Substitutions in an antibody Fv against UPF0235 protein A2V68_02350

A lone tyrosine was the only aromatic residue at this site on UPF0235 protein A2V68_02350, amid strands rich in isoleucine, arginine and lysine. Every structure and binding outcome here was computed from modelled complexes, not measured.

Target: MRIKIKVIPRSDHNRVEKVAESYTVRVTAVPVEGKANKAAIKLLAEHFNVSQSQIRIIQGEKSRYKIIEF

Starting Fv: VH: QVQLVESGGGVVRPGRSLRLSCAASGFTFSSYYLNWVRQAPGKGLEWVAYIYAGSGDTYYRDSVKGRFTISRDDSKNTLYLQMNSLRTEDTAVYYCARTKPYKDDDDELNVGLDVWGLGTTVTVSS VL: DIVMTQSPLSLSVTPGEPASISCRSSQSLVLDEGISFLDWYLQKPGHSPQLLIYLASKRDSGVPDRFSGSGSGTEYTLKISRVEAEDVGVYYCMQLFGSVITFGQGTKLEIK

HC and LC mark the binder's heavy and light chains, and residues without either label belong to the target. Numbering is sequential along each chain.

1. LC p.Gln27Asp replaced a CDR-L1 glutamine that hydrogen-bonded to Arg2. Predicted affinity afterwards was about unchanged, so the start remained the incumbent, the best design so far. The aspartate formed a salt bridge with Arg2, apparently an even trade.

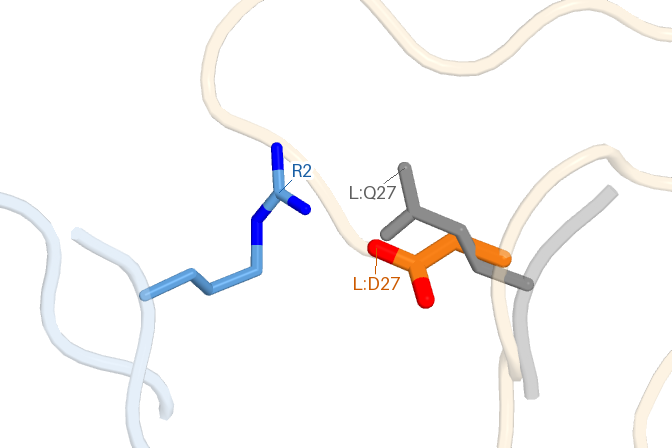
LC p.Gln27Asp beside Arg2, with the old side chain gray, the new one orange and the target blue. Here and below, any dashes link polar atoms that lie close in one sampled model; the description keeps to bonds found in a majority of the models.

2. LC p.Phe97Pro removed a CDR-L3 ring lying against Arg2, Lys4 and Ile67. Swapped into the incumbent, it severely impaired predicted binding and was dropped. No reliable complex emerged, though losing the ring and constraining the backbone may both have hurt.

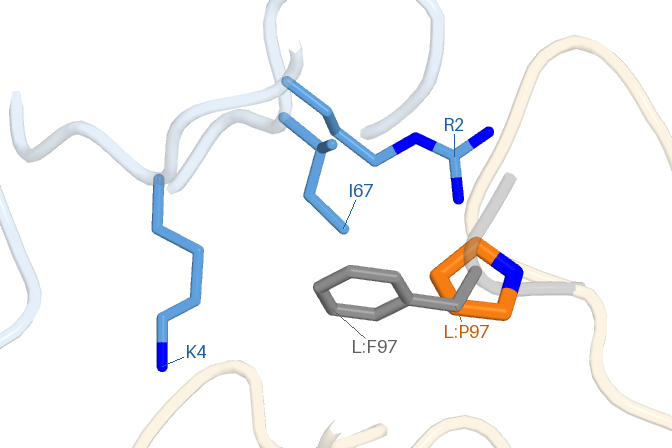
LC p.Phe97Pro with Arg2, Lys4 and Ile67.

3. HC p.Leu109Phe changed a CDR-H3 leucine that grazed Gln59, Gly60, Ser63 and Tyr65. It was predicted to be affinity-enhancing and was kept. The ring settled against Gly60 and Ser63, although HC Tyr52 stopped packing against Ile58. Glycine leaves its backbone exposed, which probably suited a broad, flat side chain.

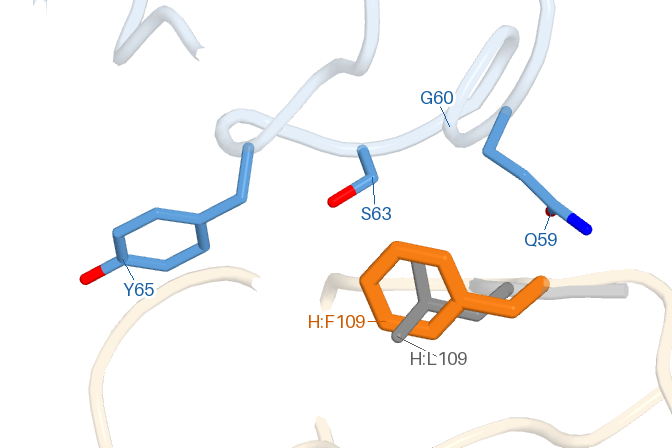
HC p.Leu109Phe with Gln59, Gly60, Ser63 and Tyr65.

4. LC p.Asp32Phe replaced a CDR-L1 aspartate resting on Tyr65. With it in place, predicted binding rose, giving a new incumbent. The partner was still Tyr65, whose ring likely preferred another aromatic to a carboxylate that is costly to pull out of water.

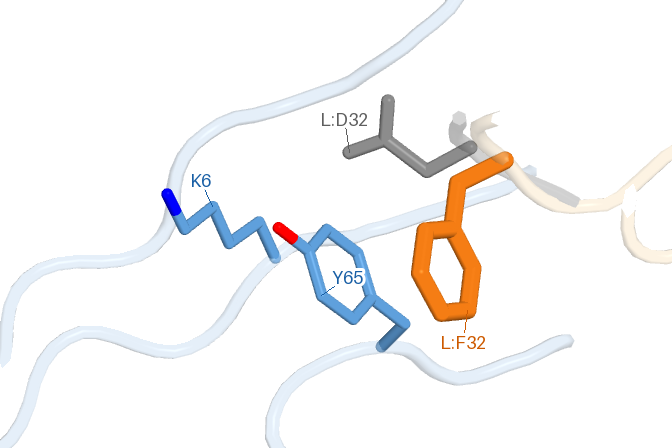
LC p.Asp32Phe with Lys6 and Tyr65.

5. HC p.Glu108Asp, HC p.Phe109Tyr and LC p.Phe32Asp came together. The glutamate had touched Lys62 and shared a backbone hydrogen bond with it, while the HC ring met Gly60 and Ser63 and the LC ring met Tyr65. Predicted affinity was greatly reduced, and the incumbent stood. HC Tyr109 and LC Asp32 kept those partners, but the HC Asp108 backbone bonded to Ser63 instead, and HC Asp107 lost its hydrogen bond there. Undoing variant 4 plausibly contributed, as may the shifted bonds.

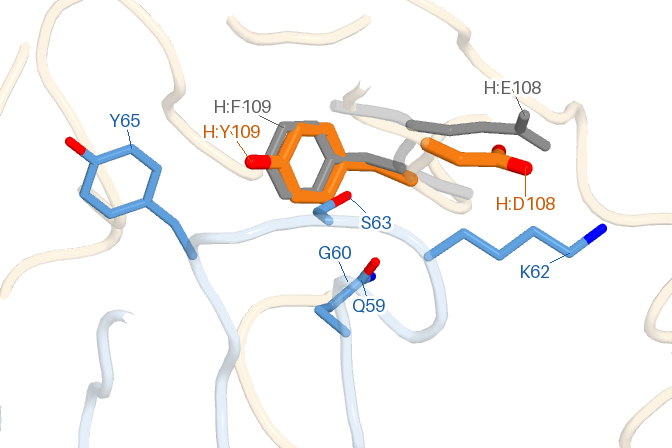
HC p.Phe109Tyr and HC p.Glu108Asp with Gln59, Gly60, Lys62, Ser63 and Tyr65.

6. LC p.Gly98Ile added a side chain where CDR-L3 had skimmed Arg2, Ile58 and Glu69. It sharply impaired modelled binding and was discarded. The isoleucine pressed against Arg2 and Ile58, but HC Asn110 lost its bond to Gln59, LC Phe37 left Ile67, and LC Phe97 left Arg2. The bulk seemingly displaced its neighbours.

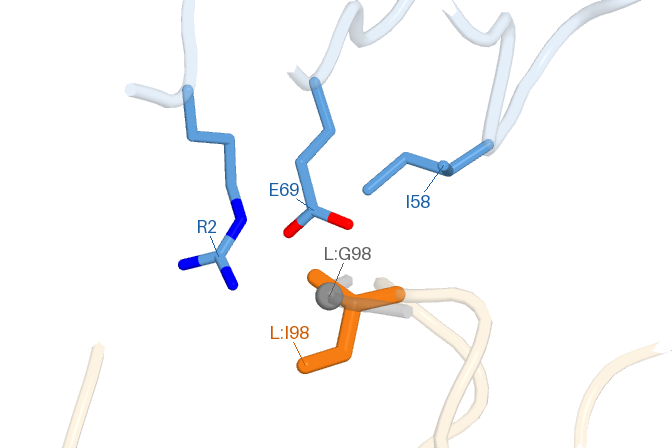
LC p.Gly98Ile with Arg2, Ile58 and Glu69.

7. HC p.Tyr33Trp, HC p.Tyr59Asp and LC p.Ile101Trp were combined. Only HC Tyr59, in CDR-H2, had steady contacts, lying on Arg56 and Ile58 and hydrogen-bonding to the arginine. The set was computed to be affinity-enhancing and carried forward. HC Asp59 formed a salt bridge with Arg56, both tryptophans brushed Gln59, and HC Trp33 also brushed Ile58. Hydrogen bonds from HC Tyr52 to Ile58 and LC Leu96 to Gln59 disappeared, as did LC Phe97's contact with Lys4. Charge pairing may have helped, but no substitution was isolated.

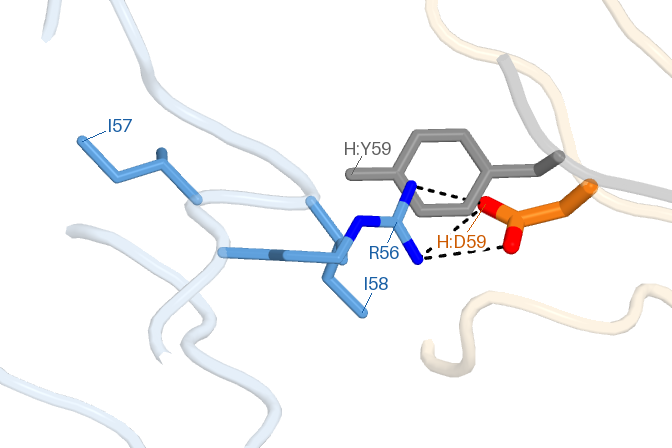
HC p.Tyr59Asp with Arg56, Ile57 and Ile58.

8. LC p.Phe37Ser shrank a CDR-L1 residue covering Gln59 and Ile67. With serine in place, predicted binding fell steeply, so phenylalanine stayed. Serine scarcely reached Gln59. Although LC Phe97 regained Lys4, LC Leu31 left Lys4 and Tyr65, and LC Ser99 lost its backbone bond to Glu69. The ring probably braced both loops.

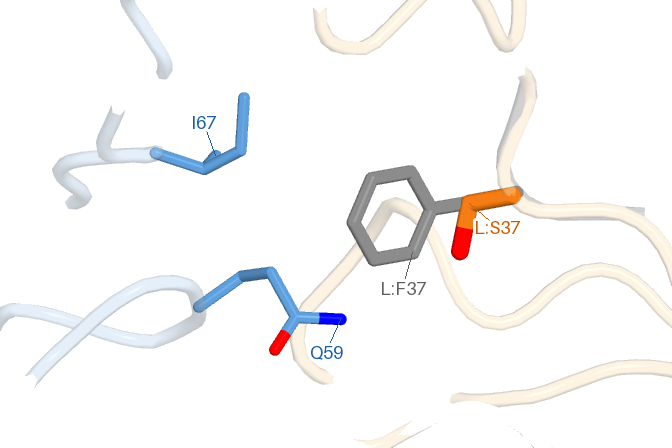
LC p.Phe37Ser with Gln59 and Ile67.

9. LC p.Phe97Leu exchanged the ring on Arg2 and Ile67 for a smaller aliphatic group. Expected affinity was much reduced, and the incumbent held. Leucine retained only Ile67, suggesting that the arginine needed an aromatic face to lie against.

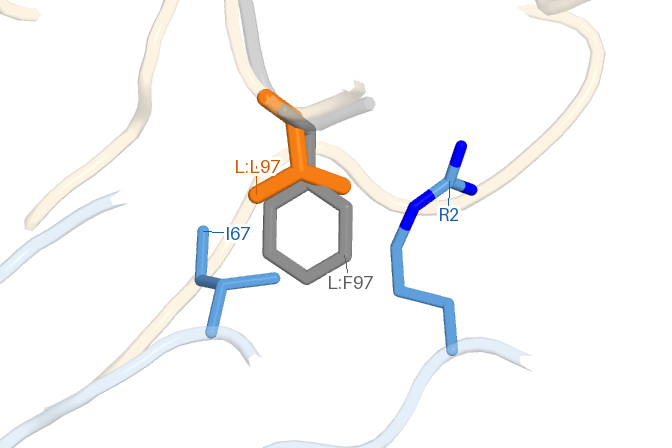
LC p.Phe97Leu with Arg2 and Ile67.

10. LC p.Gly98Lys altered the glycine lightly touching Arg2, Ile58 and Glu69. Introduced into the incumbent, it badly impaired predicted binding and was rejected. The Fv could not be placed reliably. Together with variant 6, this suggested too little room for a large side chain, even one opposite in charge to Glu69.

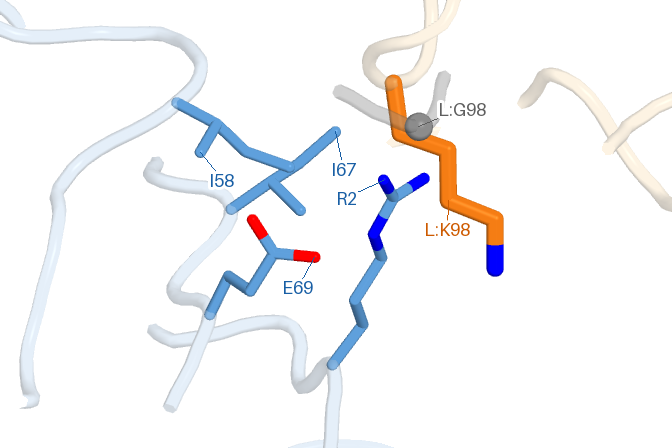
LC p.Gly98Lys with Arg2, Ile58, Ile67 and Glu69.

11. LC p.Phe32Tyr added a hydroxyl to the ring against Tyr65. The prediction was roughly affinity-neutral, and phenylalanine was retained. Tyrosine made the same contact, so the shared ring was probably what mattered.

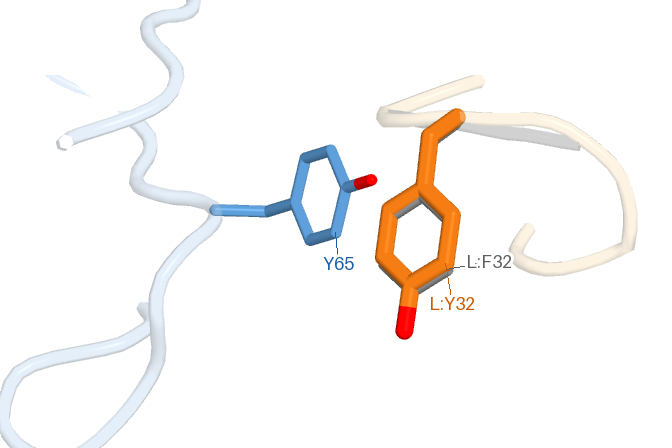
LC p.Phe32Tyr with Tyr65.

12. LC p.Ser99Leu replaced a CDR-L3 serine that touched Ile58 and hydrogen-bonded to Glu69 through both backbone and side chain. With leucine there, modelled binding fell, and serine stayed. Leucine leaned on Arg56 and Glu69, HC Tyr52 picked up Arg56, and LC Phe97 regained Lys4. These gains apparently could not repay the lost bonds to the carboxylate.

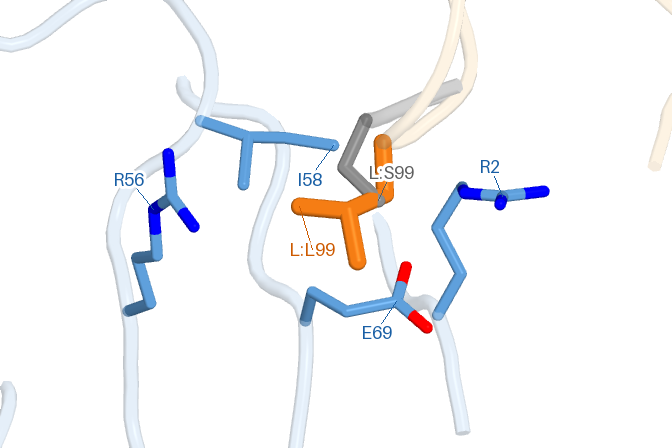
LC p.Ser99Leu with Arg2, Arg56, Ile58 and Glu69.

13. HC p.Thr58Ala, HC p.Asp59Glu and LC p.Leu96Ile changed a threonine grazing Arg56, the aspartate paired with it, and a leucine grazing Gln59. Predicted affinity was reduced, and none was kept. The alanine made no steady contact, the salt bridge and faint Gln59 contact persisted, and LC Phe97 regained Lys4. These small differences did not explain the decline.

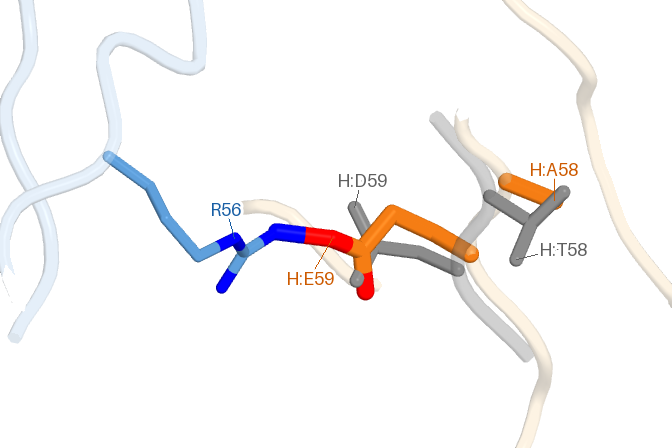
HC p.Asp59Glu and HC p.Thr58Ala with Arg56.

14. HC p.Trp33Tyr, HC p.Asp59Tyr and LC p.Phe32Asp restored starting residues. The outgoing ones had, respectively, brushed Ile58 and Gln59, paired with Arg56, and rested on Tyr65. Together the substitutions strongly impaired computed binding and were dropped. HC Tyr33 grazed Glu61, HC Tyr59 traded the salt bridge for its earlier contacts, and LC Asp32 still met Tyr65. HC Tyr52, HC Asp107 and LC Phe97 even gained contacts, but undoing variant 4 and part of variant 7 likely outweighed them.

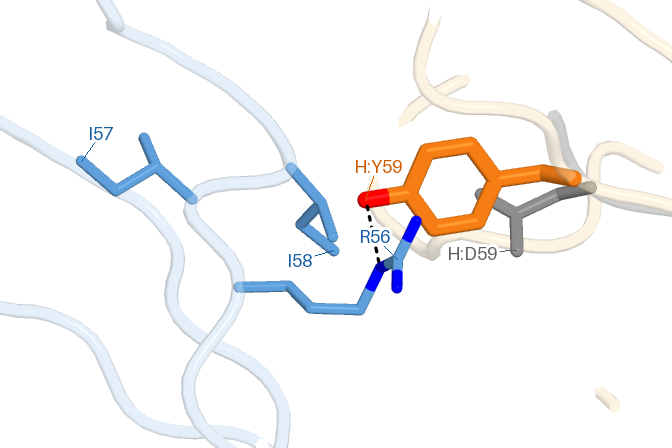
HC p.Asp59Tyr with Arg56, Ile57 and Ile58.

15. HC p.Glu108Gly removed a CDR-H3 side chain lying along Lys62. With glycine in place, predicted binding stayed about level, and the incumbent stood. The packing vanished but the backbone-to-backbone hydrogen bond with Lys62 survived, implying that the main chain did the useful work.

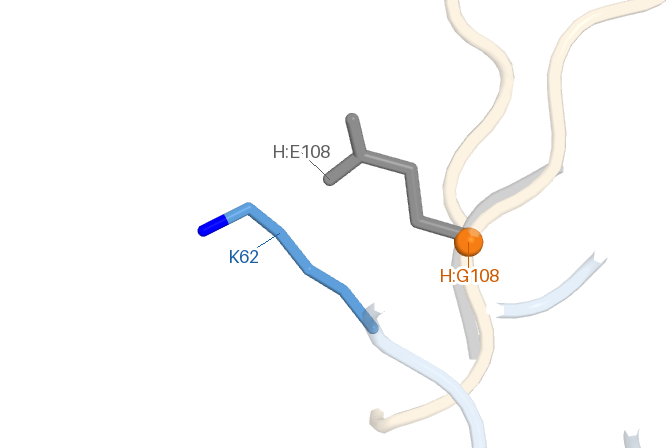
HC p.Glu108Gly with Lys62.

16. HC p.Asp59Asn neutralized the salt-bridge partner of Arg56. Expected affinity was essentially unchanged, and aspartate was retained. Asparagine hydrogen-bonded to the same arginine, so a short polar side chain seemed sufficient, weakening a purely charge-based reading of variant 7.

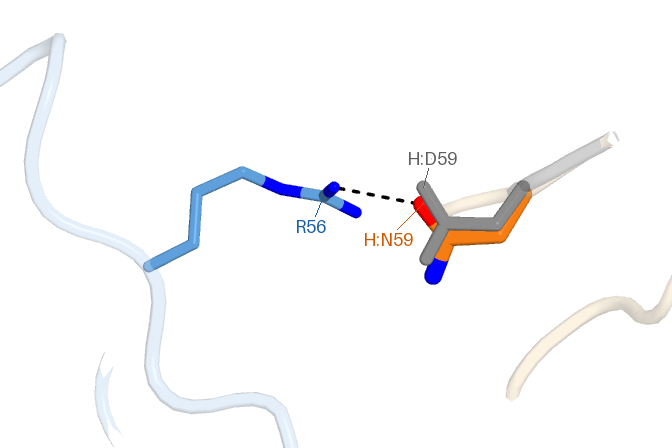
HC p.Asp59Asn with Arg56.

17. HC p.Asn110Thr, LC p.Gln27His and LC p.Phe97His altered residues that supplied, in order, a backbone bond to Gln59, a hydrogen bond to Arg2, and packing against Arg2 and Ile67. The trio severely impaired predicted binding and was discarded. No trustworthy complex resulted. Variants 2 and 9 made the loss of LC Phe97 a suspect, without clearing the others.

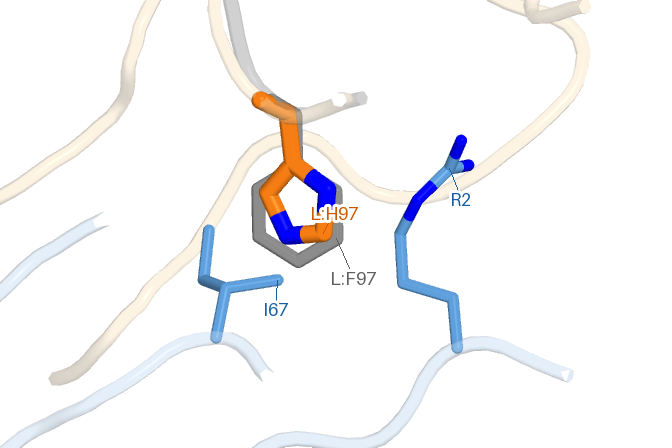
LC p.Phe97His with Arg2 and Ile67.

18. HC p.Asp107Gln replaced a CDR-H3 aspartate that hydrogen-bonded to Ser63 and held Arg64 by a salt bridge and a bond to its backbone. It was modelled as roughly affinity-neutral and was not adopted. Glutamine kept the Ser63 bond and lost Arg64, perhaps compensating by lying against Tyr65.

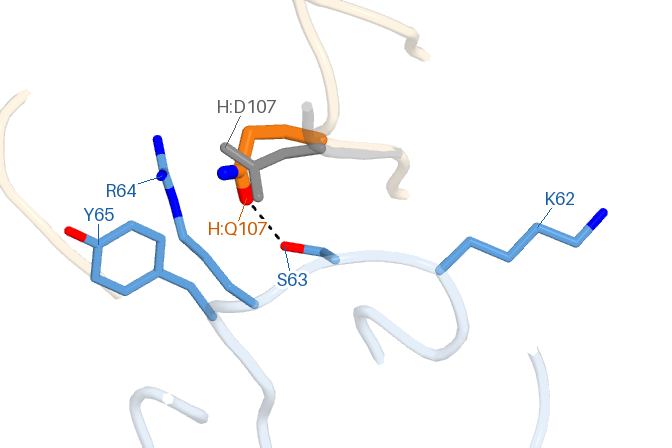
HC p.Asp107Gln with Lys62, Ser63, Arg64 and Tyr65.

The best design overall was variant 7, carrying HC p.Tyr33Trp, HC p.Tyr59Asp, HC p.Leu109Phe, LC p.Asp32Phe and LC p.Ile101Trp. It was predicted to bind far better than the start, with a confidently modelled interface.

Final Fv: VH: QVQLVESGGGVVRPGRSLRLSCAASGFTFSSYWLNWVRQAPGKGLEWVAYIYAGSGDTDYRDSVKGRFTISRDDSKNTLYLQMNSLRTEDTAVYYCARTKPYKDDDDEFNVGLDVWGLGTTVTVSS VL: DIVMTQSPLSLSVTPGEPASISCRSSQSLVLFEGISFLDWYLQKPGHSPQLLIYLASKRDSGVPDRFSGSGSGTEYTLKISRVEAEDVGVYYCMQLFGSVWTFGQGTKLEIK

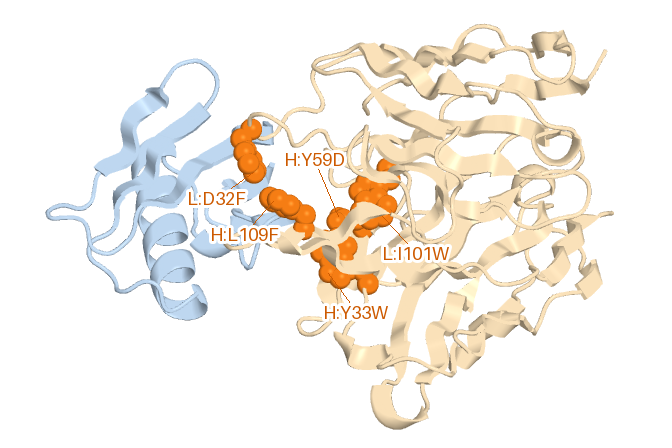
The final complex, with the target pale blue, the binder pale orange and side chains differing from the start as orange spheres.

Against this target, the predictions favored aromatic rings: LC Phe97 on Arg2 and Ile67, LC Phe37 on Gln59 and Ile67, phenylalanine or tyrosine at LC 32 on Tyr65, and HC Phe109 on Gly60 and Ser63. They also favored glycine at LC 98 and a small hydrogen-bonding serine at LC 99 facing Glu69. Aspartate or asparagine served at HC 59 opposite Arg56, alongside two tryptophans whose separate worth stayed unresolved. LC 27, HC 107 and HC 108 tolerated single substitutions that kept a polar link to the same partner. The predictions argued against bulk at LC 98, leucine at LC 99, aspartate at LC 32, and giving up the phenylalanine at LC 37 or LC 97.